The target is a tetratricopeptide repeat protein from Allobacillus, possibly a single domain of it.

Target sequence: MEEQLNQAMTLRENGELNKSKSLLVELAEIYPFYASINYECAQSLMLVGKESEAVPYFEQALRLGLPSEALADTYIYLSQGYQVIGDQERAIEAFQKGNQLKQEQNKLEQHQRAVDANKVTE

Starting minibinder sequence: MKKMTEESVAKRLEERGMSFASILFFLAIFFKSLVKSGEASKEEVKKRFSDFLKKYRDKEEDRSPSSKEKTAQAFSIIRKLA

Co-folded model of the target and the binder:
Amino acid sequence: MEEQLNQAMTLRENGELNKSKSLLVELAEIYPFYASINYECAQSLMLVGKESEAVPYFEQALRLGLPSEALADTYIYLSQGYQVIGDQERAIEAFQKGNQLKQEQNKLEQHQRAVDANKVTE
Amino acid sequence: MKKMTEESVAKRLEERGMSFASILFFLAIFFKSLVKSGEASKEEVKKRFSDFLKKYRDKEEDRSPSSKEKTAQAFSIIRKLA
Repeated sequence: MEEQLNQAMTLRENGELNKSKSLLVELAEIYPFYASINYECAQSLMLVGKESEAVPYFEQALRLGLPSEALADTYIYLSQGYQVIGDQERAIEAFQKGNQLKQEQNKLEQHQRAVDANKVTE
Repeated sequence: MKKMTEESVAKRLEERGMSFASILFFLAIFFKSLVKSGEASKEEVKKRFSDFLKKYRDKEEDRSPSSKEKTAQAFSIIRKLA
């Protein structure tokens, strides 16, 4: 698993996007219950312009659980995929969710900066 | 099923509290999808995007860096259709 995932990431870094995508699609079939593999498979499909095909892999990654820093972007990618499919209702819902998560991330960062700034003052 | 217009999409996003900049970004991708599906030409999409901007330009007064970035992304998407 890890060796093949590393190979797929190296192929992407080298600009061999279709080869990387093919390997990641295969990995997602062999190991369907890893959120990271589903996420990377979906990203490779987005990179080669197959946005509609990426949708089920992003959805599976969400079901399996993604780290909080990846959630907002995943919903924004899903919104784009749903638009290409023509499902504007789901696209709007995903877009709203992604923007809400982005807003919450920004609020947390601003609060932490304010807390850190206050610690300098005695 | 029924096709949505840029006006009906924008209305739905406004009802959900989206900023004008966010609506422009979503609409740029909406227009891109119409070109990809063959439902609209690149020239038609550019005109429809311009007409939408002209109609709604006086409503947007948010000048935050985030709003400017989203607006710039929307223009970039439409420009790259050429």

All structures and binding outcomes here are computed predictions, and none has been measured.

Upon the binder edit Arg16Lys, the complex is predicted to form less readily than with the template, meaning the best design so far, here the starting one. Arg16, in helix 1, lies against target Ile92 and hydrogen-bonds to Gln96. The mutant docks differently, with its lysine against target Tyr77 and in a salt bridge with Asp73. Keeping the positive charge is apparently not enough to hold this design in place.

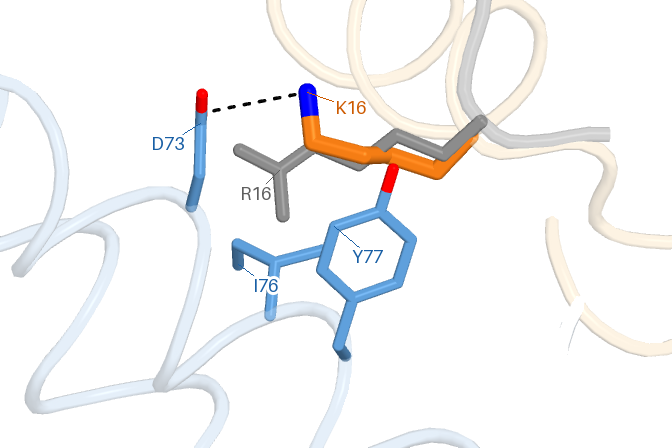
Arg16Lys near target Asp73, Ile76 and Tyr77 (blue), with the old binder laid onto the new pose, the old side chain gray and the new one orange. Here and below, any dashes link polar atoms that lie close in one sampled model; the text counts only contacts that most of the models share.

If Phe26Thr and Ile29Ser go ahead, the template is expected to remain by far the better binder. Both sit in helix 2, where Phe26 nestles among target Gln83, Ala91, Ile92 and Phe95, and Ile29 meets target Gln80 and Gln83. The mutant cannot be placed reliably, probably because small polar side chains supply too little nonpolar surface.

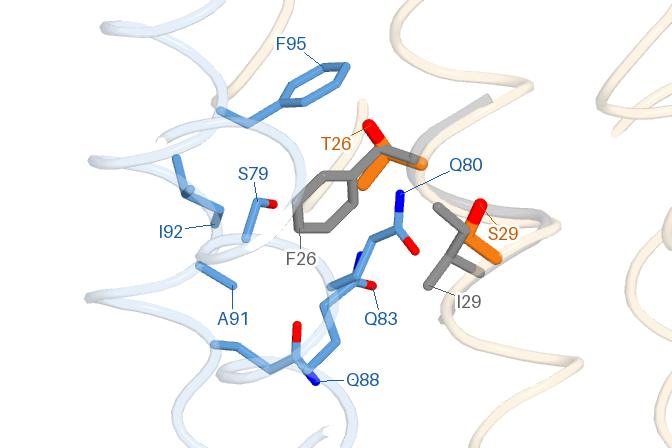
Phe26Thr and Ile29Ser laid onto the earlier pose, near target Gln80, Gln83, Ile92 and Phe95.

With Arg16Lys and Ala82Pro in place, the modelled binder appears to underperform the template. The docking shifts again, and Lys16 leaves target Ile92 and Gln96 for Asp73, Ile76 and Tyr77. Position 82, the binder's C terminus, makes no lasting contact in either form, and the lysine alone has a similar effect, so it is the likely cause.

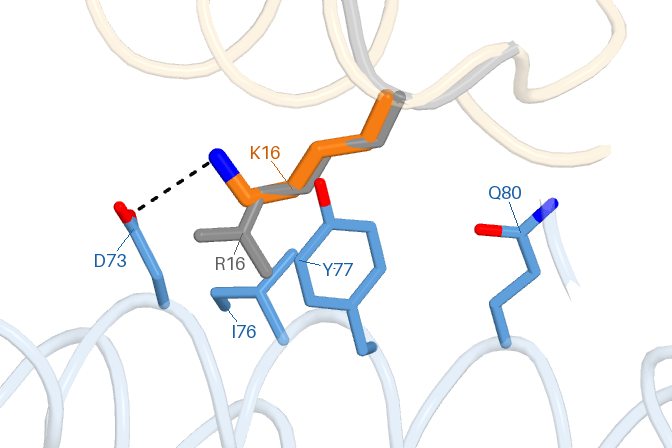
Arg16Lys near target Asp73, Ile76, Tyr77 and Gln80, with the old binder laid onto the new pose.

The Arg16Gln and Phe25Tyr mutant is predicted to bind less avidly than the template. Gln16 still touches target Gln96 but loses the hydrogen bond and the contact with Ile92, which binder Met4 now reaches. Tyr25, in helix 2, keeps the contact with target Phe95. The visible losses are at position 16, although the added hydroxyl at 25 may also cost something.

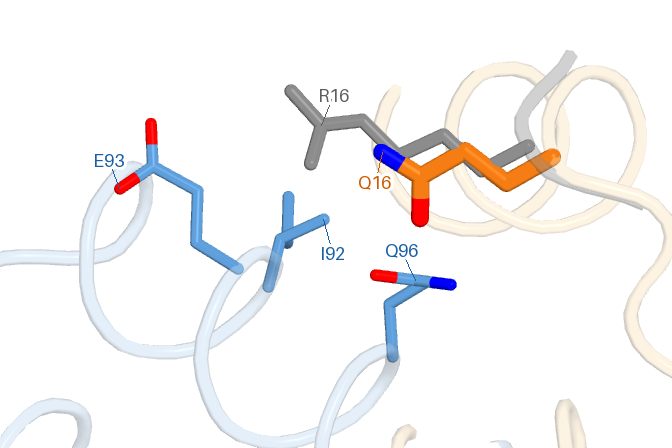
Arg16Gln beside target Ile92, Glu93 and Gln96.

For Phe25Met, predicted affinity is compromised. The binder's Phe25 rests against target Phe95, whereas methionine only grazes it. In this setting, a flexible chain seems a poor substitute for a flat ring meeting another ring.

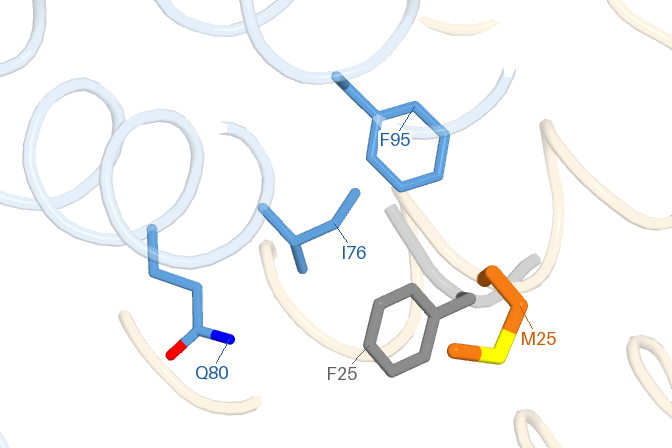
Phe25Met beside target Ile76, Gln80 and Phe95.

Upon Ser22Arg and Ile29Met, the complex is predicted to form far less readily. In the template, Ser22 of helix 2 sits against target Phe95, and Ile29 against target Gln80 and Gln83. No dependable arrangement emerges for the mutant. A long, charged arginine may crowd Phe95, but its effect cannot be separated from that of the methionine.

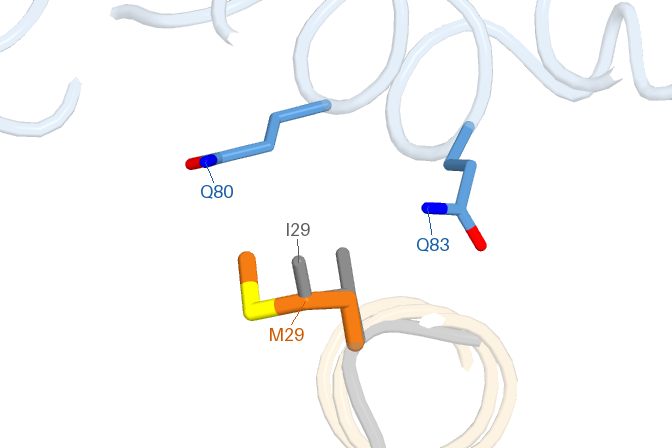
Ile29Met laid onto the earlier pose, near target Gln80 and Gln83.

If Phe26Ala goes ahead, the template is expected to be much the stronger binder. The edit removes the ring lodged among target Gln83, Ala91, Ile92 and Phe95, and the binder no longer finds a convincing position. Since one edit suffices for this, Phe26 appears to anchor the interface.

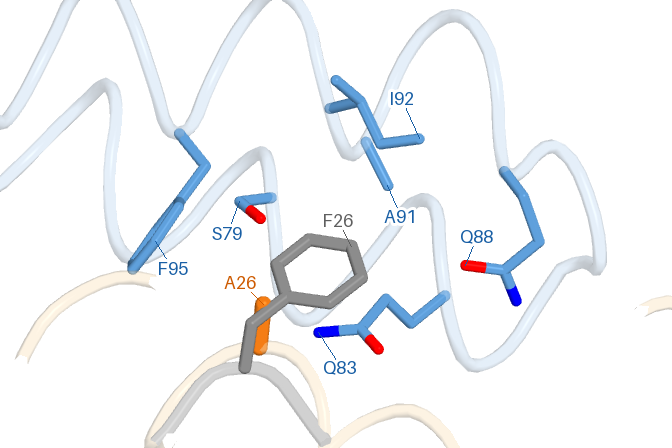
Phe26Ala laid onto the earlier pose, near target Gln83, Ala91, Ile92 and Phe95.

With Leu13Met and Phe25His in place, the modelled binder falls far short of the template. Leu13, in helix 1, covers target Ile92 and Phe95, and binder Phe25 also meets Phe95. The mutant's placement is uncertain. Added flexibility at one position and added polarity at the other may together loosen this nonpolar cluster.

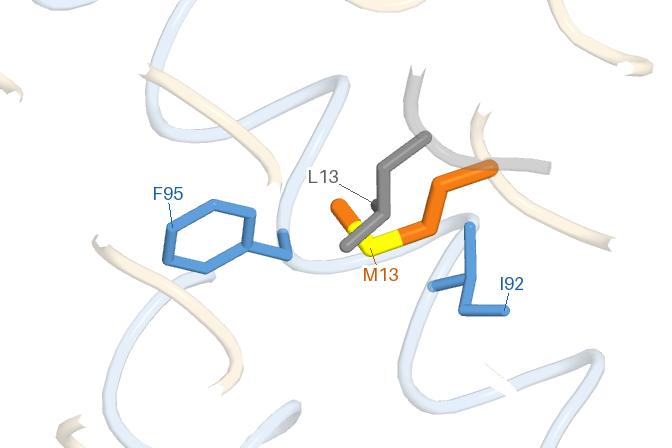
Leu13Met beside target Ile92 and Phe95.

The Met4Trp mutant is predicted to bind more avidly than the template. Met4, in the binder's N-terminal loop, touches only target Gln88, while tryptophan spreads over Gln88, Glu89 and Ile92. The broad indole presumably buries more of this helix face, including the carbon stems of its polar side chains. This mutant becomes the template.

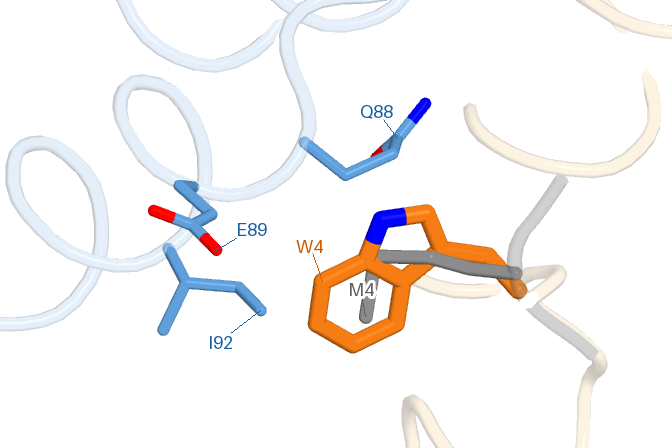
Met4Trp beside target Gln88, Glu89 and Ile92.

For Ser22Phe, computed affinity is severely compromised. Serine touches target Phe95, and phenylalanine reaches both Phe95 and Asn99, so the contacts alone do not explain the loss. One reading, consistent with the Ser22Arg double mutant, is that a bulky residue here keeps helix 2 from seating well.

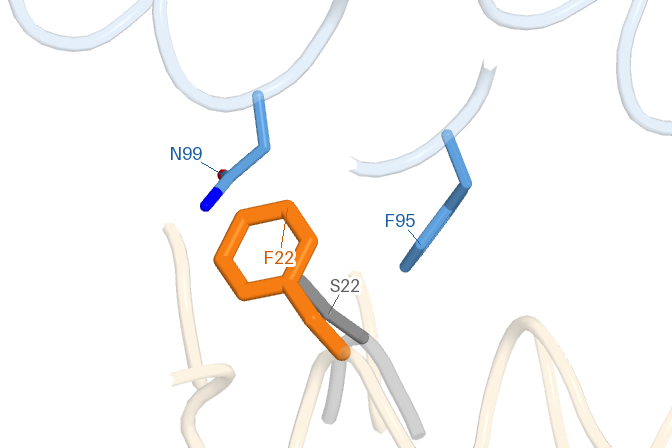
Ser22Phe beside target Phe95 and Asn99.

Upon Ile29His and Thr71Ile, the complex is predicted to form more readily. Ile29 merely leans on target Gln80 and Gln83, whereas histidine hydrogen-bonds to Gln80, a natural partner for a polar ring. Binder Ser33 also gains contact with target Gln83. Position 71, in helix 4, has no persistent target contact before or after. His29 is thus the more plausible contributor, but neither edit is tested alone, and both enter the template.

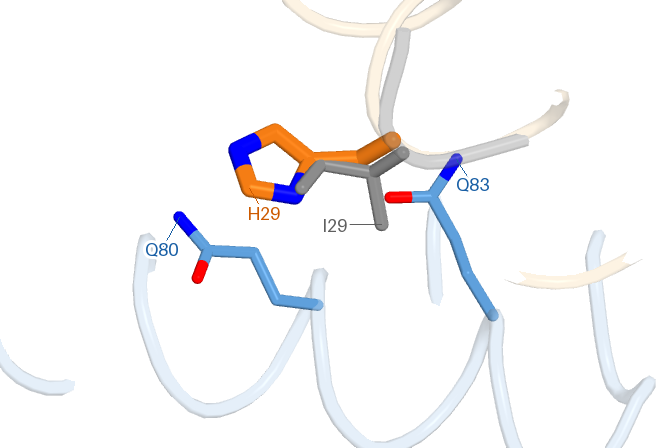
Ile29His beside target Gln80 and Gln83.

If Met18Glu and Phe26Leu go ahead, the template is expected to bind far better than the mutant. Met18, in the loop between helices 1 and 2, lies across target Phe95, Gln96 and Asn99. Glutamate would bring a charge beside that ring, while leucine would fill less of the space held by binder Phe26. Either could explain why no credible complex emerges.

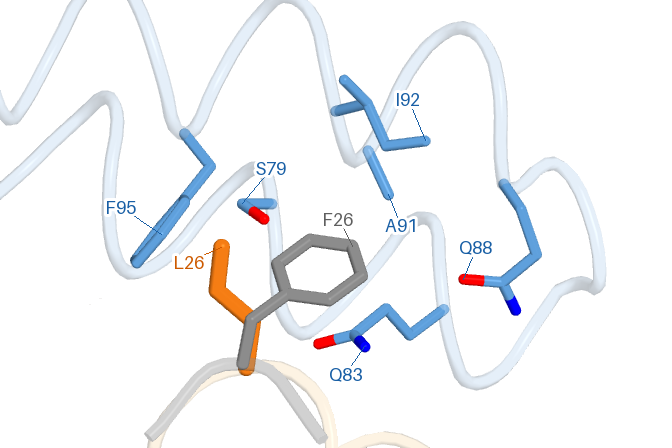
Phe26Leu laid onto the earlier pose, near target Gln83, Ala91, Ile92 and Phe95.

With Arg16Lys in place on the current template, the modelled binder appears to match it, and the edit is not kept. Like arginine, lysine now lies along target Ile92 and hydrogen-bonds to Gln96. The same edit moves the starting design to another pose, so the edits adopted since may steady the docking enough to tolerate it.

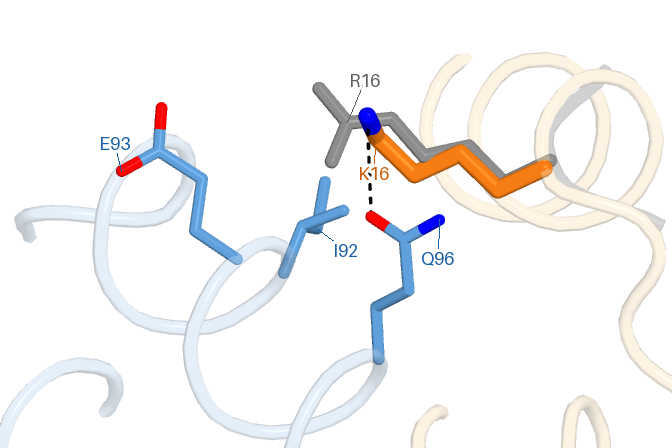
Arg16Lys beside target Ile92, Glu93 and Gln96.

The Phe26Tyr mutant is predicted to bind about as well as the template, which keeps phenylalanine. Tyrosine preserves the packing with target Gln83, Ala91, Ile92 and Phe95 and the backbone hydrogen bond to Gln83, and adds a hydrogen bond to Gln88. The new bond may only repay the cost of stripping water from the hydroxyl.

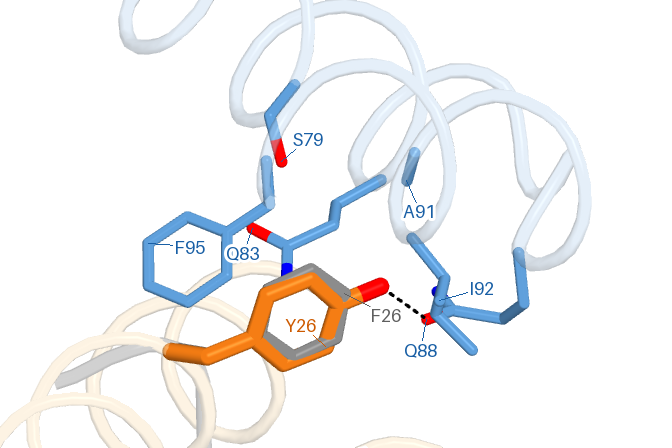
Phe26Tyr among target Gln83, Gln88, Ala91, Ile92 and Phe95.

For Arg16Lys with Ser37Asn, predicted affinity is improved. Lys16 retains arginine's contacts with target Ile92 and Gln96. In helix 2, Ser37 has no stable partner, but the longer asparagine hydrogen-bonds to the backbone of target Val84, and binder Lys36 settles against that valine too. Because Arg16Lys alone is neutral on this template, the gain probably comes from Asn37. Both edits are carried forward.

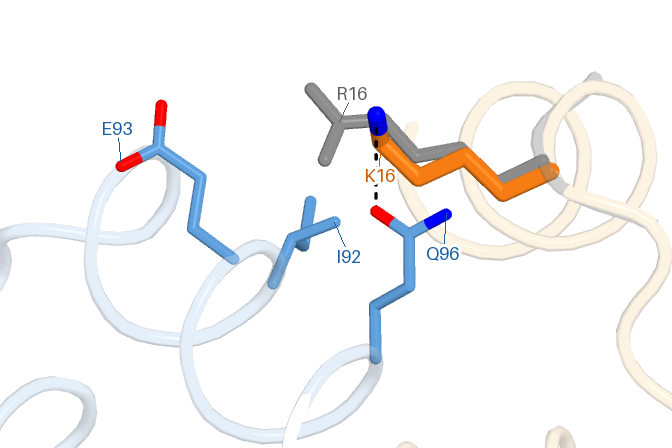
Arg16Lys in the double mutant, beside target Ile92, Glu93 and Gln96.

Upon Ser33Ala and Arg63Thr, the complex is predicted to form about as readily, and the template stands. In helix 2, alanine gives up serine's hydrogen bond to the backbone of target Gln83 but still fits against Gln83 and Val84. Binder position 63, in a loop, does not consistently touch the target with either side chain.

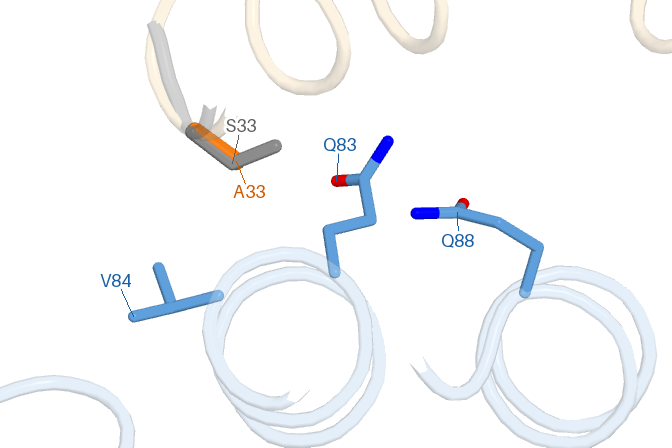
Ser33Ala in the double mutant, beside target Gln83, Val84 and Gln88.

If Leu13Phe goes ahead, the template is expected to stay far ahead as a binder. Leu13 at this stage touches only target Ile92. Phenylalanine reaches Phe95 as well, but binder Arg12 loses contact with target Ile92, and binder Lys32 loses its salt bridge to target Glu51. The larger ring may act as a wedge, gaining a local contact at the expense of the wider fit.

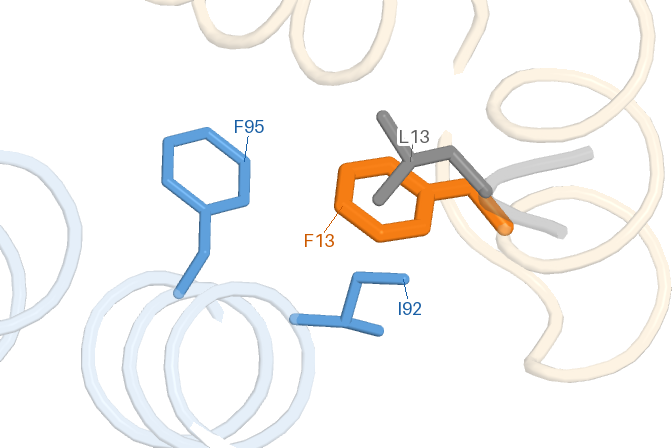
Leu13Phe beside target Ile92 and Phe95.

With Ser22Ala and Phe25Leu in place, the modelled binder appears to equal the template, and neither edit is kept. Ala22 stays small and still touches target Phe95. Leu25 lets go of target Ile76 and Phe95, and binder Lys16 loses its hydrogen bond to target Gln96. The contacts do not explain why these losses are tolerated when Phe25Met is not. Alanine may compensate, or this template may depend less on the ring.

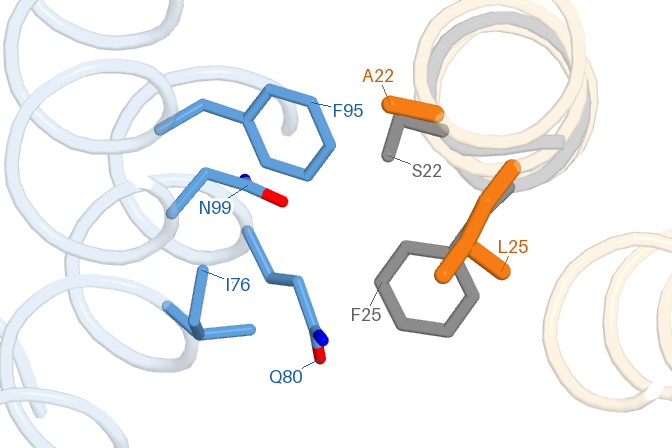
Ser22Ala and Phe25Leu beside target Ile76, Gln80, Phe95 and Asn99.

The Ser33Ala mutant is predicted to bind about as well as the template, which keeps serine. Alanine again stays against target Gln83 and Val84 without the hydrogen bond to the Gln83 backbone. Seen alone, the edit suggests that the hydroxyl adds little and that a close fit is enough.

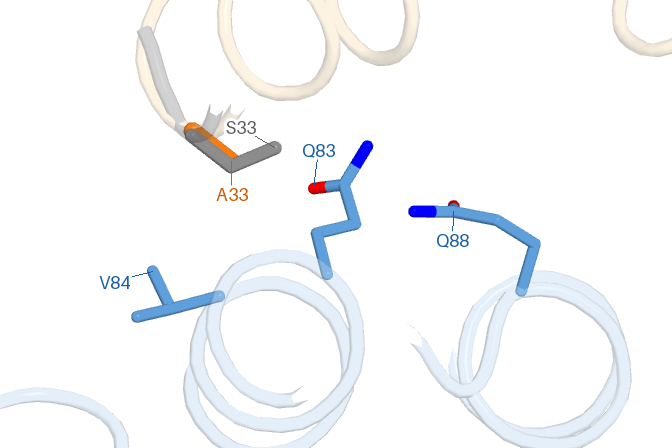
Ser33Ala beside target Gln83, Val84 and Gln88.

The best design overall carries Met4Trp, Arg16Lys, Ile29His, Ser37Asn and Thr71Ile. Its interface is modelled with confidence, and it is predicted to bind far better than the starting design.

Final sequence: MKKWTEESVAKRLEEKGMSFASILFFLAHFFKSLVKNGEASKEEVKKRFSDFLKKYRDKEEDRSPSSKEKIAQAFSIIRKLA

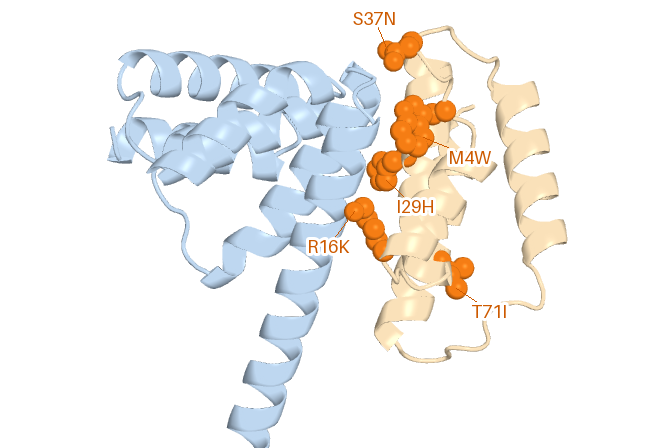
The final complex, with the target pale blue, the binder pale orange and the side chains that differ from the start as orange spheres.

The predictions favor a binder that covers the nonpolar patch at target Ala91, Ile92 and Phe95 without crowding it. An aromatic ring at binder position 26, phenylalanine or tyrosine, is central, with Leu13 and Met18 alongside and a small residue at 22. Phenylalanine is preferred to methionine at 25, although leucine is tolerated together with Ala22 in a later template. At 16, a long basic side chain spans target Ile92 and Gln96, with arginine the safer choice because lysine works only in the later templates.

Around this core, the favored designs place tryptophan at 4 over target Gln88 and Ile92, histidine at 29 (tested only with Ile71) by target Gln80, and asparagine at 37 by the backbone of target Val84. Serine or alanine serves at 33. Salt bridges join binder Arg12 to target Glu89 and binder Lys32 and Lys36 to target Glu51, though their worth is untested. The predictions argue against removing the ring at 26, placing bulky residues at 13 or 22 and, on the less direct evidence of double mutants, bringing charged or strongly polar side chains against target Phe95.